Redesigning a minibinder against an IclR-type protein

The target is an HTH iclR-type domain-containing protein from Candidatus Accumulibacter.

Target sequence: MNTPPEASHNAAQLRLMDVLRALAGNEVFGRRLVDIAAEVGKPEPTVLRDLECLESKGWATRDAAKLWRLGQEPVQIAVQFFYGLRQAQARVAEVEQRYTRQPD

Starting binder, 94 residues: GEKELRALLLEAVEELRASGGSEKVMEEGVRRIVLFLMKELREKGIALSAASMIEVMDLGFDMLETANDPKASEEDVRAKAQKVVDLYNKLQNQ

Predicted complex (target, then binder):
Amino acid sequence: MNTPPEASHNAAQLRLMDVLRALAGNEVFGRRLVDIAAEVGKPEPTVLRDLECLESKGWATRDAAKLWRLGQEPVQIAVQFFYGLRQAQARVAEVEQRYTRQPD
Amino acid sequence: GEKELRALLLEAVEELRASGGSEKVMEEGVRRIVLFLMKELREKGIALSAASMIEVMDLGFDMLETANDPKASEEDVRAKAQKVVDLYNKLQNQ
Repeated sequence: MNTPPEASHNAAQLRLMDVLRALAGNEVFGRRLVDIAAEVGKPEPTVLRDLECLESKGWATRDAAKLWRLGQEPVQIAVQFFYGLRQAQARVAEVEQRYTRQPD
Repeated sequence: GEKELRALLLEAVEELRASGGSEKVMEEGVRRIVLFLMKELREKGIALSAASMIEVMDLGFDMLETANDPKASEEDVRAKAQKVVDLYNKLQNQ
């Protein structure tokens, strides 16, 4: 029993990414497990385990009504990424100033 | 509300200064601002769009970098903080 030509990817890891993607765009209302599982095309118990995995790492969260959303981790990563871009822009400006030296 | 946001912005500036301008503290301050806006908008049934999130981050970093700049005045910092407040109010009134 072997997987298709994409054997370099773990099927469970790919499914986890699909589950994570299914949370996008649902910040206000969240999504029910049944709807996420239907979109991903996998059984609810399987997708629930995926969501719990994401939850344990801060990538997903659920409210008291069991509606699932993206957690805090995507925000943290976005902030870190954007900060890196700002630092890169500052270095480019610094290099430019050296080559075009402003009068004192 | 707006009062809570202003308190959060002040706290972020104060923590950054107490840390000596720590990169980690600055990132945490911006993260707190983004999460605050997301929570406030969610309570009103408004989603924070990708474009708005980028704008929040940009203004938040602009404010904190200004607060950390020895050449900047307190008036400069307050002006940048007001831009965050203005964006918050704009997003609330969609």

All structures and binding outcomes here are computational predictions, and none was measured in a laboratory.

The first design made the swap D62→E in the binder's third helix, where the aspartate only grazed the target's R86. With D62→E, predicted binding held steady, and the starting binder remained the parent sequence, the best so far and the base for further swaps. The glutamate also just brushed R86, so its extra length apparently added little.

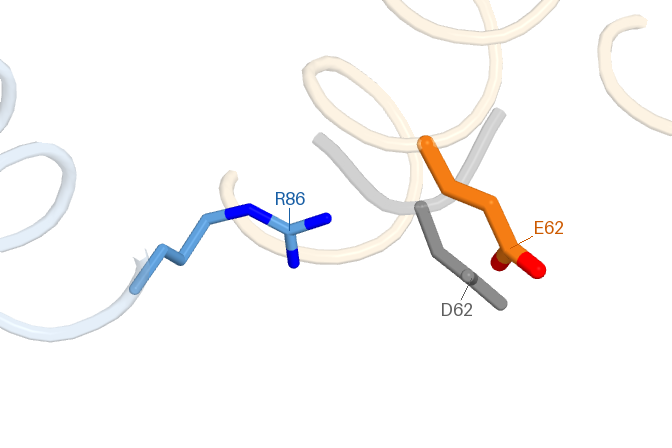
D62→E near the target's R86, with the old side chain in gray, the new one in orange and the target in blue. Dashes in these pictures mark polar contacts in a single prediction; the text follows the consensus of the predictions, so the two can differ.

Next came E27→V/V30→L/E65→F. In the second helix, the binder's E27 lay against the target's Y83 and V30 against V79, while E65, in the third, formed a salt bridge with R86. The design was predicted to bind worse than the parent. V27 touched Q80 and Y83, L30 stayed on V79, and F65 met Y83, R86 and Q87. Losing the E65 bridge may have outweighed the added contact, although the binder's D62 picked up a bridge to R86.

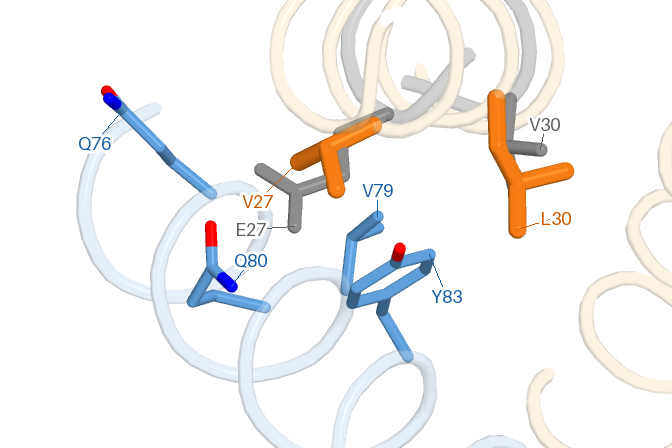
E27→V and V30→L with the target's Q76, V79, Q80 and Y83.

R42→M changed a second-helix arginine that rested on the target's E27, V28 and R69, despite sharing R69's positive charge. The swap greatly weakened predicted binding. The model could not place the binder reliably, so there were no contacts to explain why. Simply removing the like charge did not appear to help.

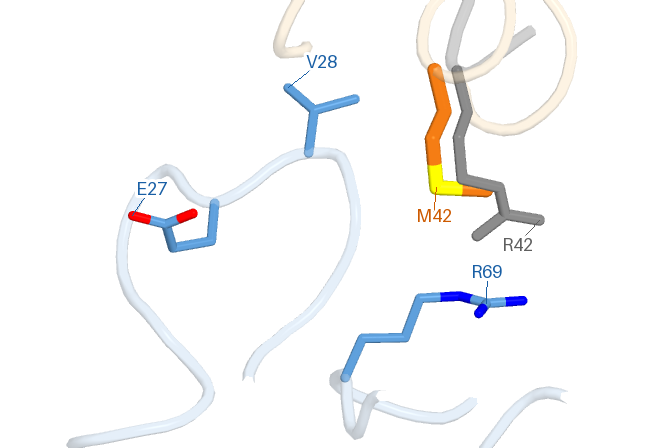
R42→M with the target's E27, V28 and R69.

L35→F/R42→H/E65→H altered that arginine again, along with the E65 bridge to R86 and a leucine lying on the target's Q72 and V75. These swaps rendered the binder much less potent in the prediction. No dependable bound structure emerged, and the loss could not be assigned to any one ring.

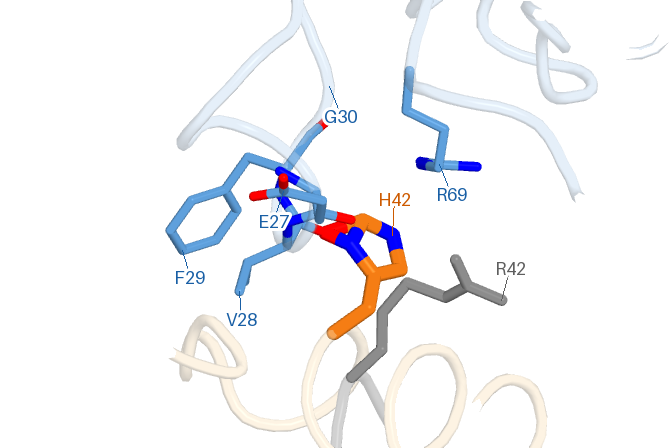
R42→H with the target's E27, V28, F29, G30 and R69.

V34→Y replaced a small second-helix side chain that sat against the target's V75. If this swap were made, the model suggested, binding would be compromised. The tyrosine still touched V75, and the binder's E27 reached V79, but M38 lost its contact with V75. The ring was probably too bulky for the spot.

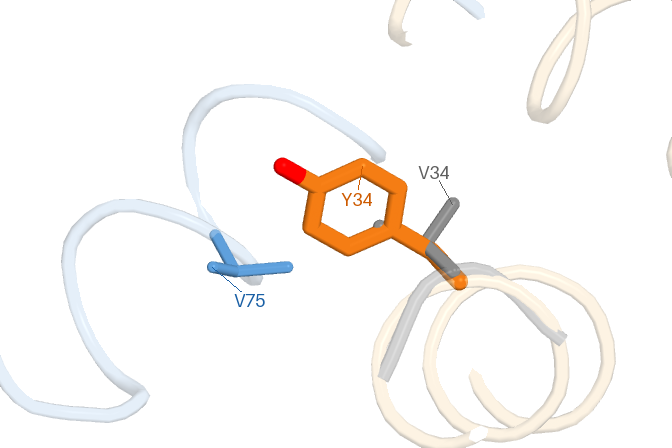
V34→Y beside the target's V75.

E65→R reversed the charge of the glutamate paired with the target's R86. With this swap, predicted binding fell sharply, and the binder had no trustworthy placement. The likely cause was trading an attraction to R86 for a repulsion.

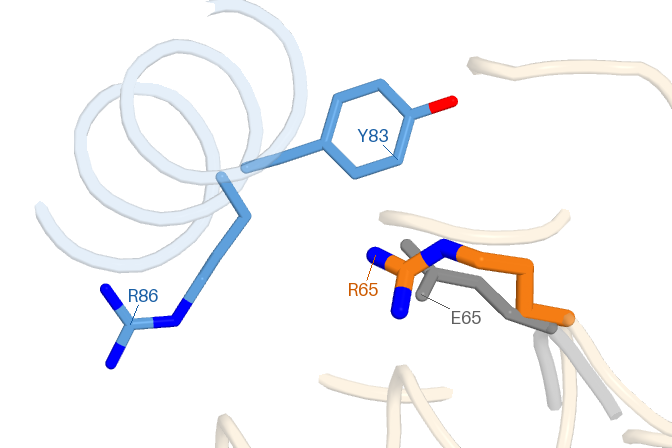
E65→R with the target's Y83 and R86.

V34→I returned to the valine on the target's V75. Modelled binding was about equivalent to the parent's, and the swap was not kept. Isoleucine held the V75 contact without displacing M38, while the binder's E27 reached V79. A modestly larger hydrocarbon side chain seemed to fit where tyrosine had not.

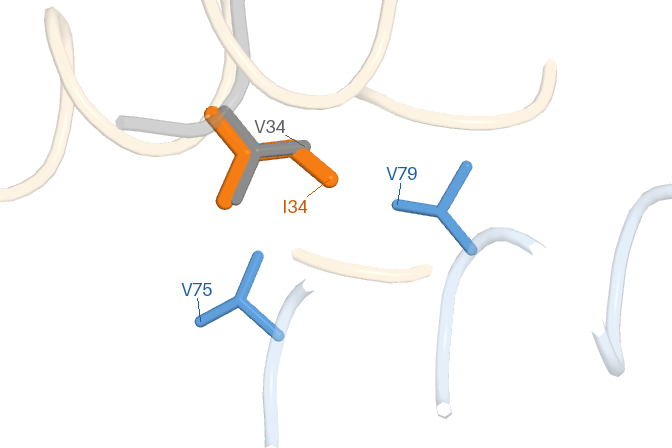
V34→I with the target's V75 and V79.

E27→Y/R42→E/F61→H changed the binder's contact with Y83, its arginine beside R69, and a third-helix phenylalanine nestled among the target's V79, F82, Y83 and R86. The combination severely weakened predicted binding and left the complex uncertain. A polar histidine might suit that largely hydrophobic patch poorly, but either of the other swaps could have contributed.

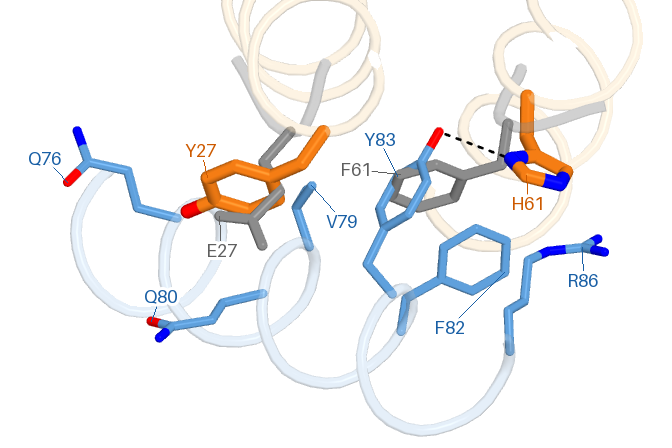
F61→H and E27→Y with the target's Q76, V79, Q80, F82, Y83 and R86.

R42→E was then tried alone, putting an acid where arginine had touched the target's E27, V28 and R69. It made the binder less potent in the model. The glutamate kept V28 and formed a salt bridge with R69, but lost contact with the target's E27. That neighbor is also acidic, so resolving one charge conflict may have created another.

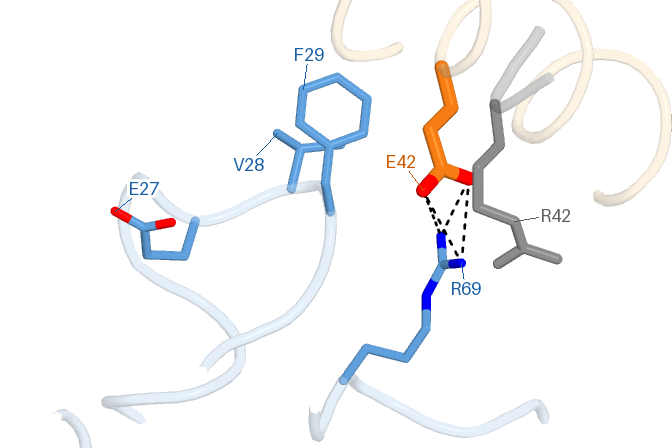
R42→E with the target's E27, V28, F29 and R69.

In R31→Q/R42→K/D58→F, the arginine at 42 changed along with two other charged residues. R31, in the second helix, had hydrogen-bonded to the target's Q72 and Q76, and D58, in the third, had touched F82 and bridged to R86. Binding would probably suffer from these swaps, according to the prediction. Q31 touched Q76 without hydrogen bonding, and F58 lay on F82 and R86 with no bridge. K42 found a bridge to the target's D63 but remained near R69. The lost polar contacts may together have cost more than that bridge returned.

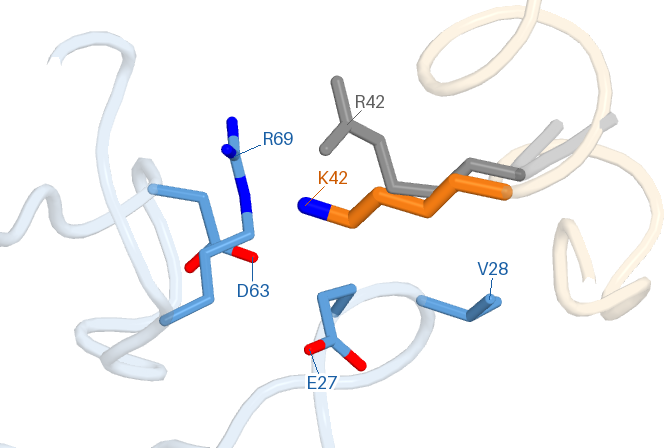
R42→K with the target's E27, V28, D63 and R69.

E23→N/D58→E/F61→L changed a second-helix glutamate on the target's Y83, the aspartate bridging to R86, and the phenylalanine spanning V79 to R86. With these swaps, computed binding dropped steeply. N23 gained a hydrogen bond to Y83, but E58 exchanged the salt bridge for a backbone hydrogen bond with R86, and L61 no longer reached V79. Poorer filling of the hydrophobic patch was one plausible cause.

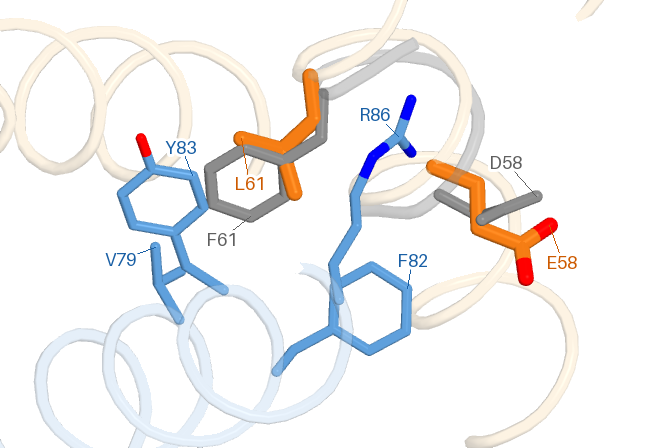
F61→L and D58→E with the target's V79, F82, Y83 and R86.

I46→A trimmed a binder loop residue that only skimmed the target's V28. Predicted binding was about the same, and the parent stayed. Alanine skimmed V28 too, suggesting that this position contributed little.

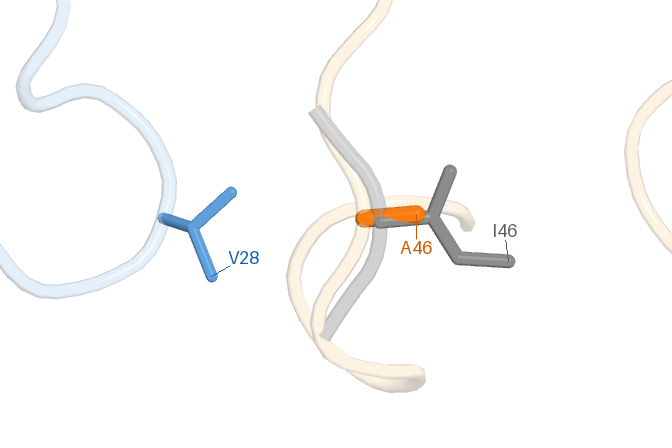
I46→A near the target's V28.

M38→R/R42→Q/I46→A combined that loop swap with changes to the second-helix methionine on the target's V75 and the arginine by its E27, V28 and R69. The set left modelled binding essentially as it was and was not carried forward. R38 formed a salt bridge with the target's E27 and hydrogen bonds to the backbone of L70 and G71. Q42 also hydrogen-bonded to that glutamate, and the binder's M53 now touched V75. This new network may have compensated for the missing R42.

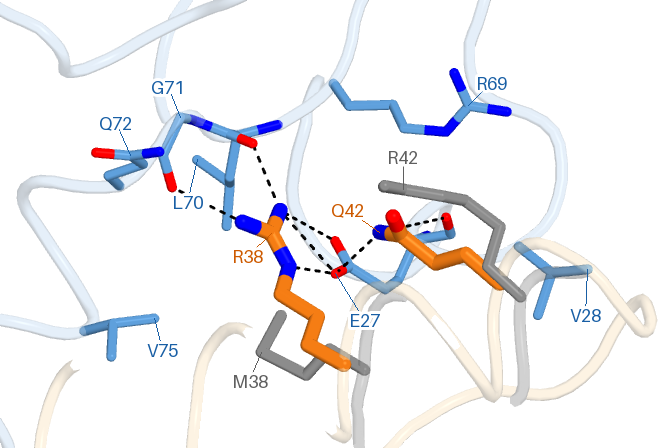
M38→R and R42→Q with the target's E27, V28, R69, L70, G71, Q72 and V75.

E27→V/V34→T/F61→L changed the binder's contacts with Y83, with V75 and with the patch around F82. The result was a far less potent binder in the prediction, with no reliable docked arrangement. Weaker hydrophobic contact at both 34 and 61 could explain it, though neither was isolated here.

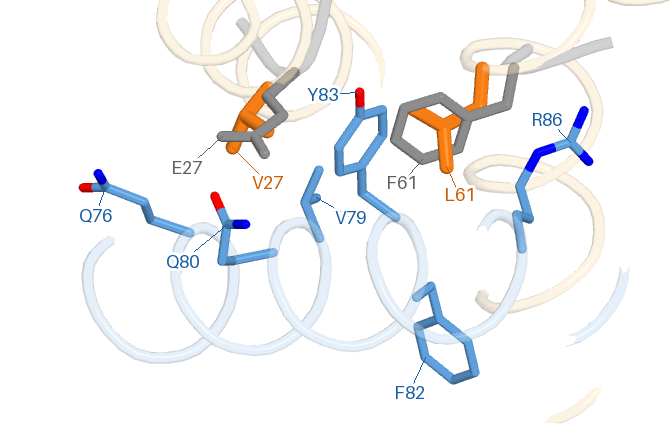
F61→L and E27→V with the target's Q76, V79, Q80, F82, Y83 and R86.

L16→S/E28→N/D58→S changed two binder residues with no lasting target contact, in the first and second helices, plus the aspartate that touched F82 and bridged to R86. The model indicated that binding would improve, and this became the parent sequence. S16 and N28 stayed clear of the target, while S58 kept F82 but gave up the bridge. The binder's D62 now paired with R86, and its E27 reached V79. A smaller residue at 58 may have let the helices settle better, but the other swaps could also have mattered.

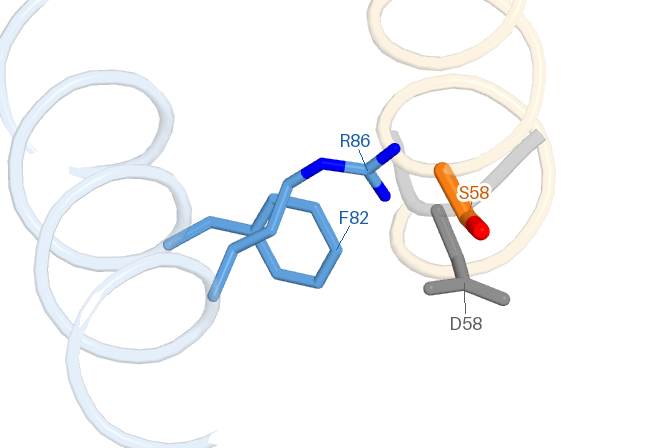
D58→S with the target's F82 and R86.

On this new parent, R31→K replaced the arginine hydrogen-bonded to the target's Q72 and Q76. With R31→K, predicted binding improved, and the swap was kept. Lysine still lay against Q76 and hydrogen-bonded to it, but let go of Q72. The contacts did not explain the gain, beyond suggesting that the Q72 bond was dispensable.

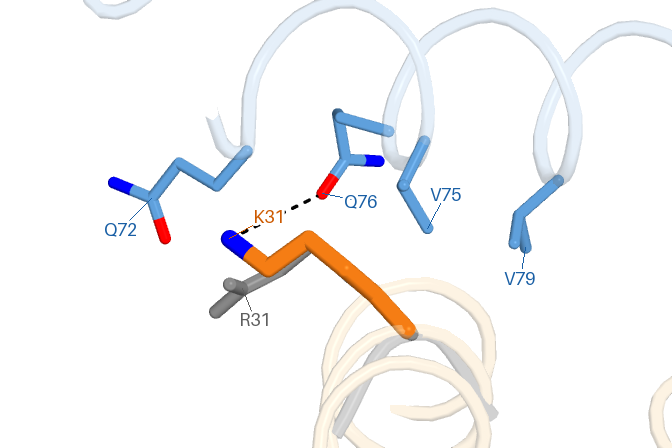
R31→K with the target's Q72, V75, Q76 and V79.

M38→F/G45→P/E65→D changed the methionine on the target's V75, a loop glycine grazing V28, and the glutamate bridging to R86. The design was computed to bind far worse than its parent. D65 kept the bridge, but F38 left V75 and only brushed the target's E27, P45 made no steady contact, and the binder's M26 lost its contact with Y83. Lost packing or a stiffer loop might have been responsible.

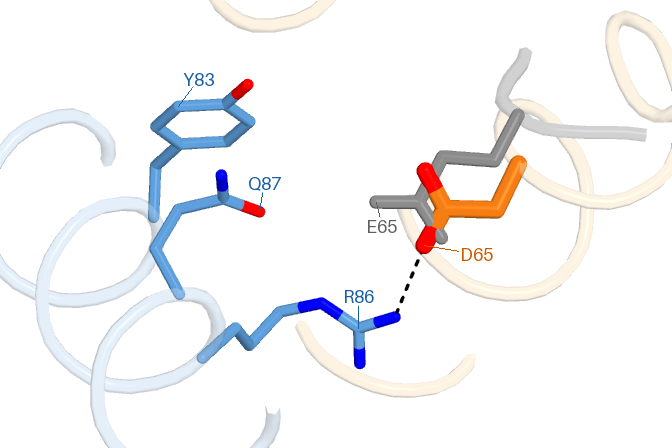
E65→D with the target's Y83, R86 and Q87.

V34→T put a hydroxyl in place of a methyl on the valine facing the target's V75. The swap weakened predicted binding and was dropped. Threonine still touched V75 and is close to valine in shape, so its polarity was the likely drawback.

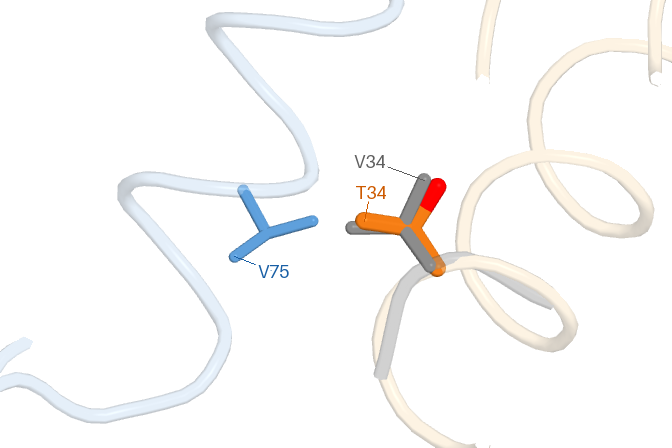
V34→T beside the target's V75.

The best design overall carried L16→S/E28→N/R31→K/D58→S. It had a confidently modelled interface and was predicted to bind far better than the starting binder.

Final sequence: GEKELRALLLEAVEESRASGGSEKVMENGVKRIVLFLMKELREKGIALSAASMIEVMSLGFDMLETANDPKASEEDVRAKAQKVVDLYNKLQNQ

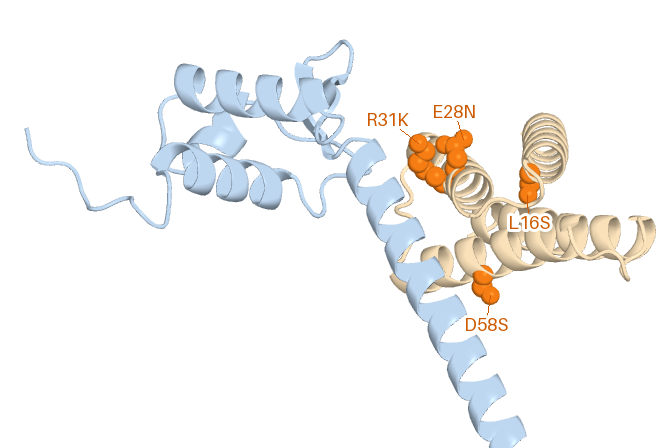
The final complex, with the target in pale blue, the binder in pale orange and the side chains that differ from the start as orange spheres.

The predictions favor a hydrophobic surface laid along the target's V75, V79, F82 and Y83, supplied by the binder's M26, V30, V34, L35, M38, M57 and F61. Position 34 suits valine or isoleucine, and disfavors a bulky ring or a polar group. Phenylalanine looks the safest choice at 61, since every design replacing it fared much worse, though always alongside other swaps.

Around that core, the predictions favor acids at binder positions 62 and 65 to meet the target's R86, and warn against a positive charge at 65. Lysine at 31, hydrogen-bonded to Q76, is preferred to arginine, and serine at 58 is favored as part of the set it arrived with. Arginine at 42 is worth keeping despite the nearby R69, as its replacement broke even only when accompanied by an arginine at 38. A new salt bridge is best judged by all its neighbors, and by the contacts given up to make it.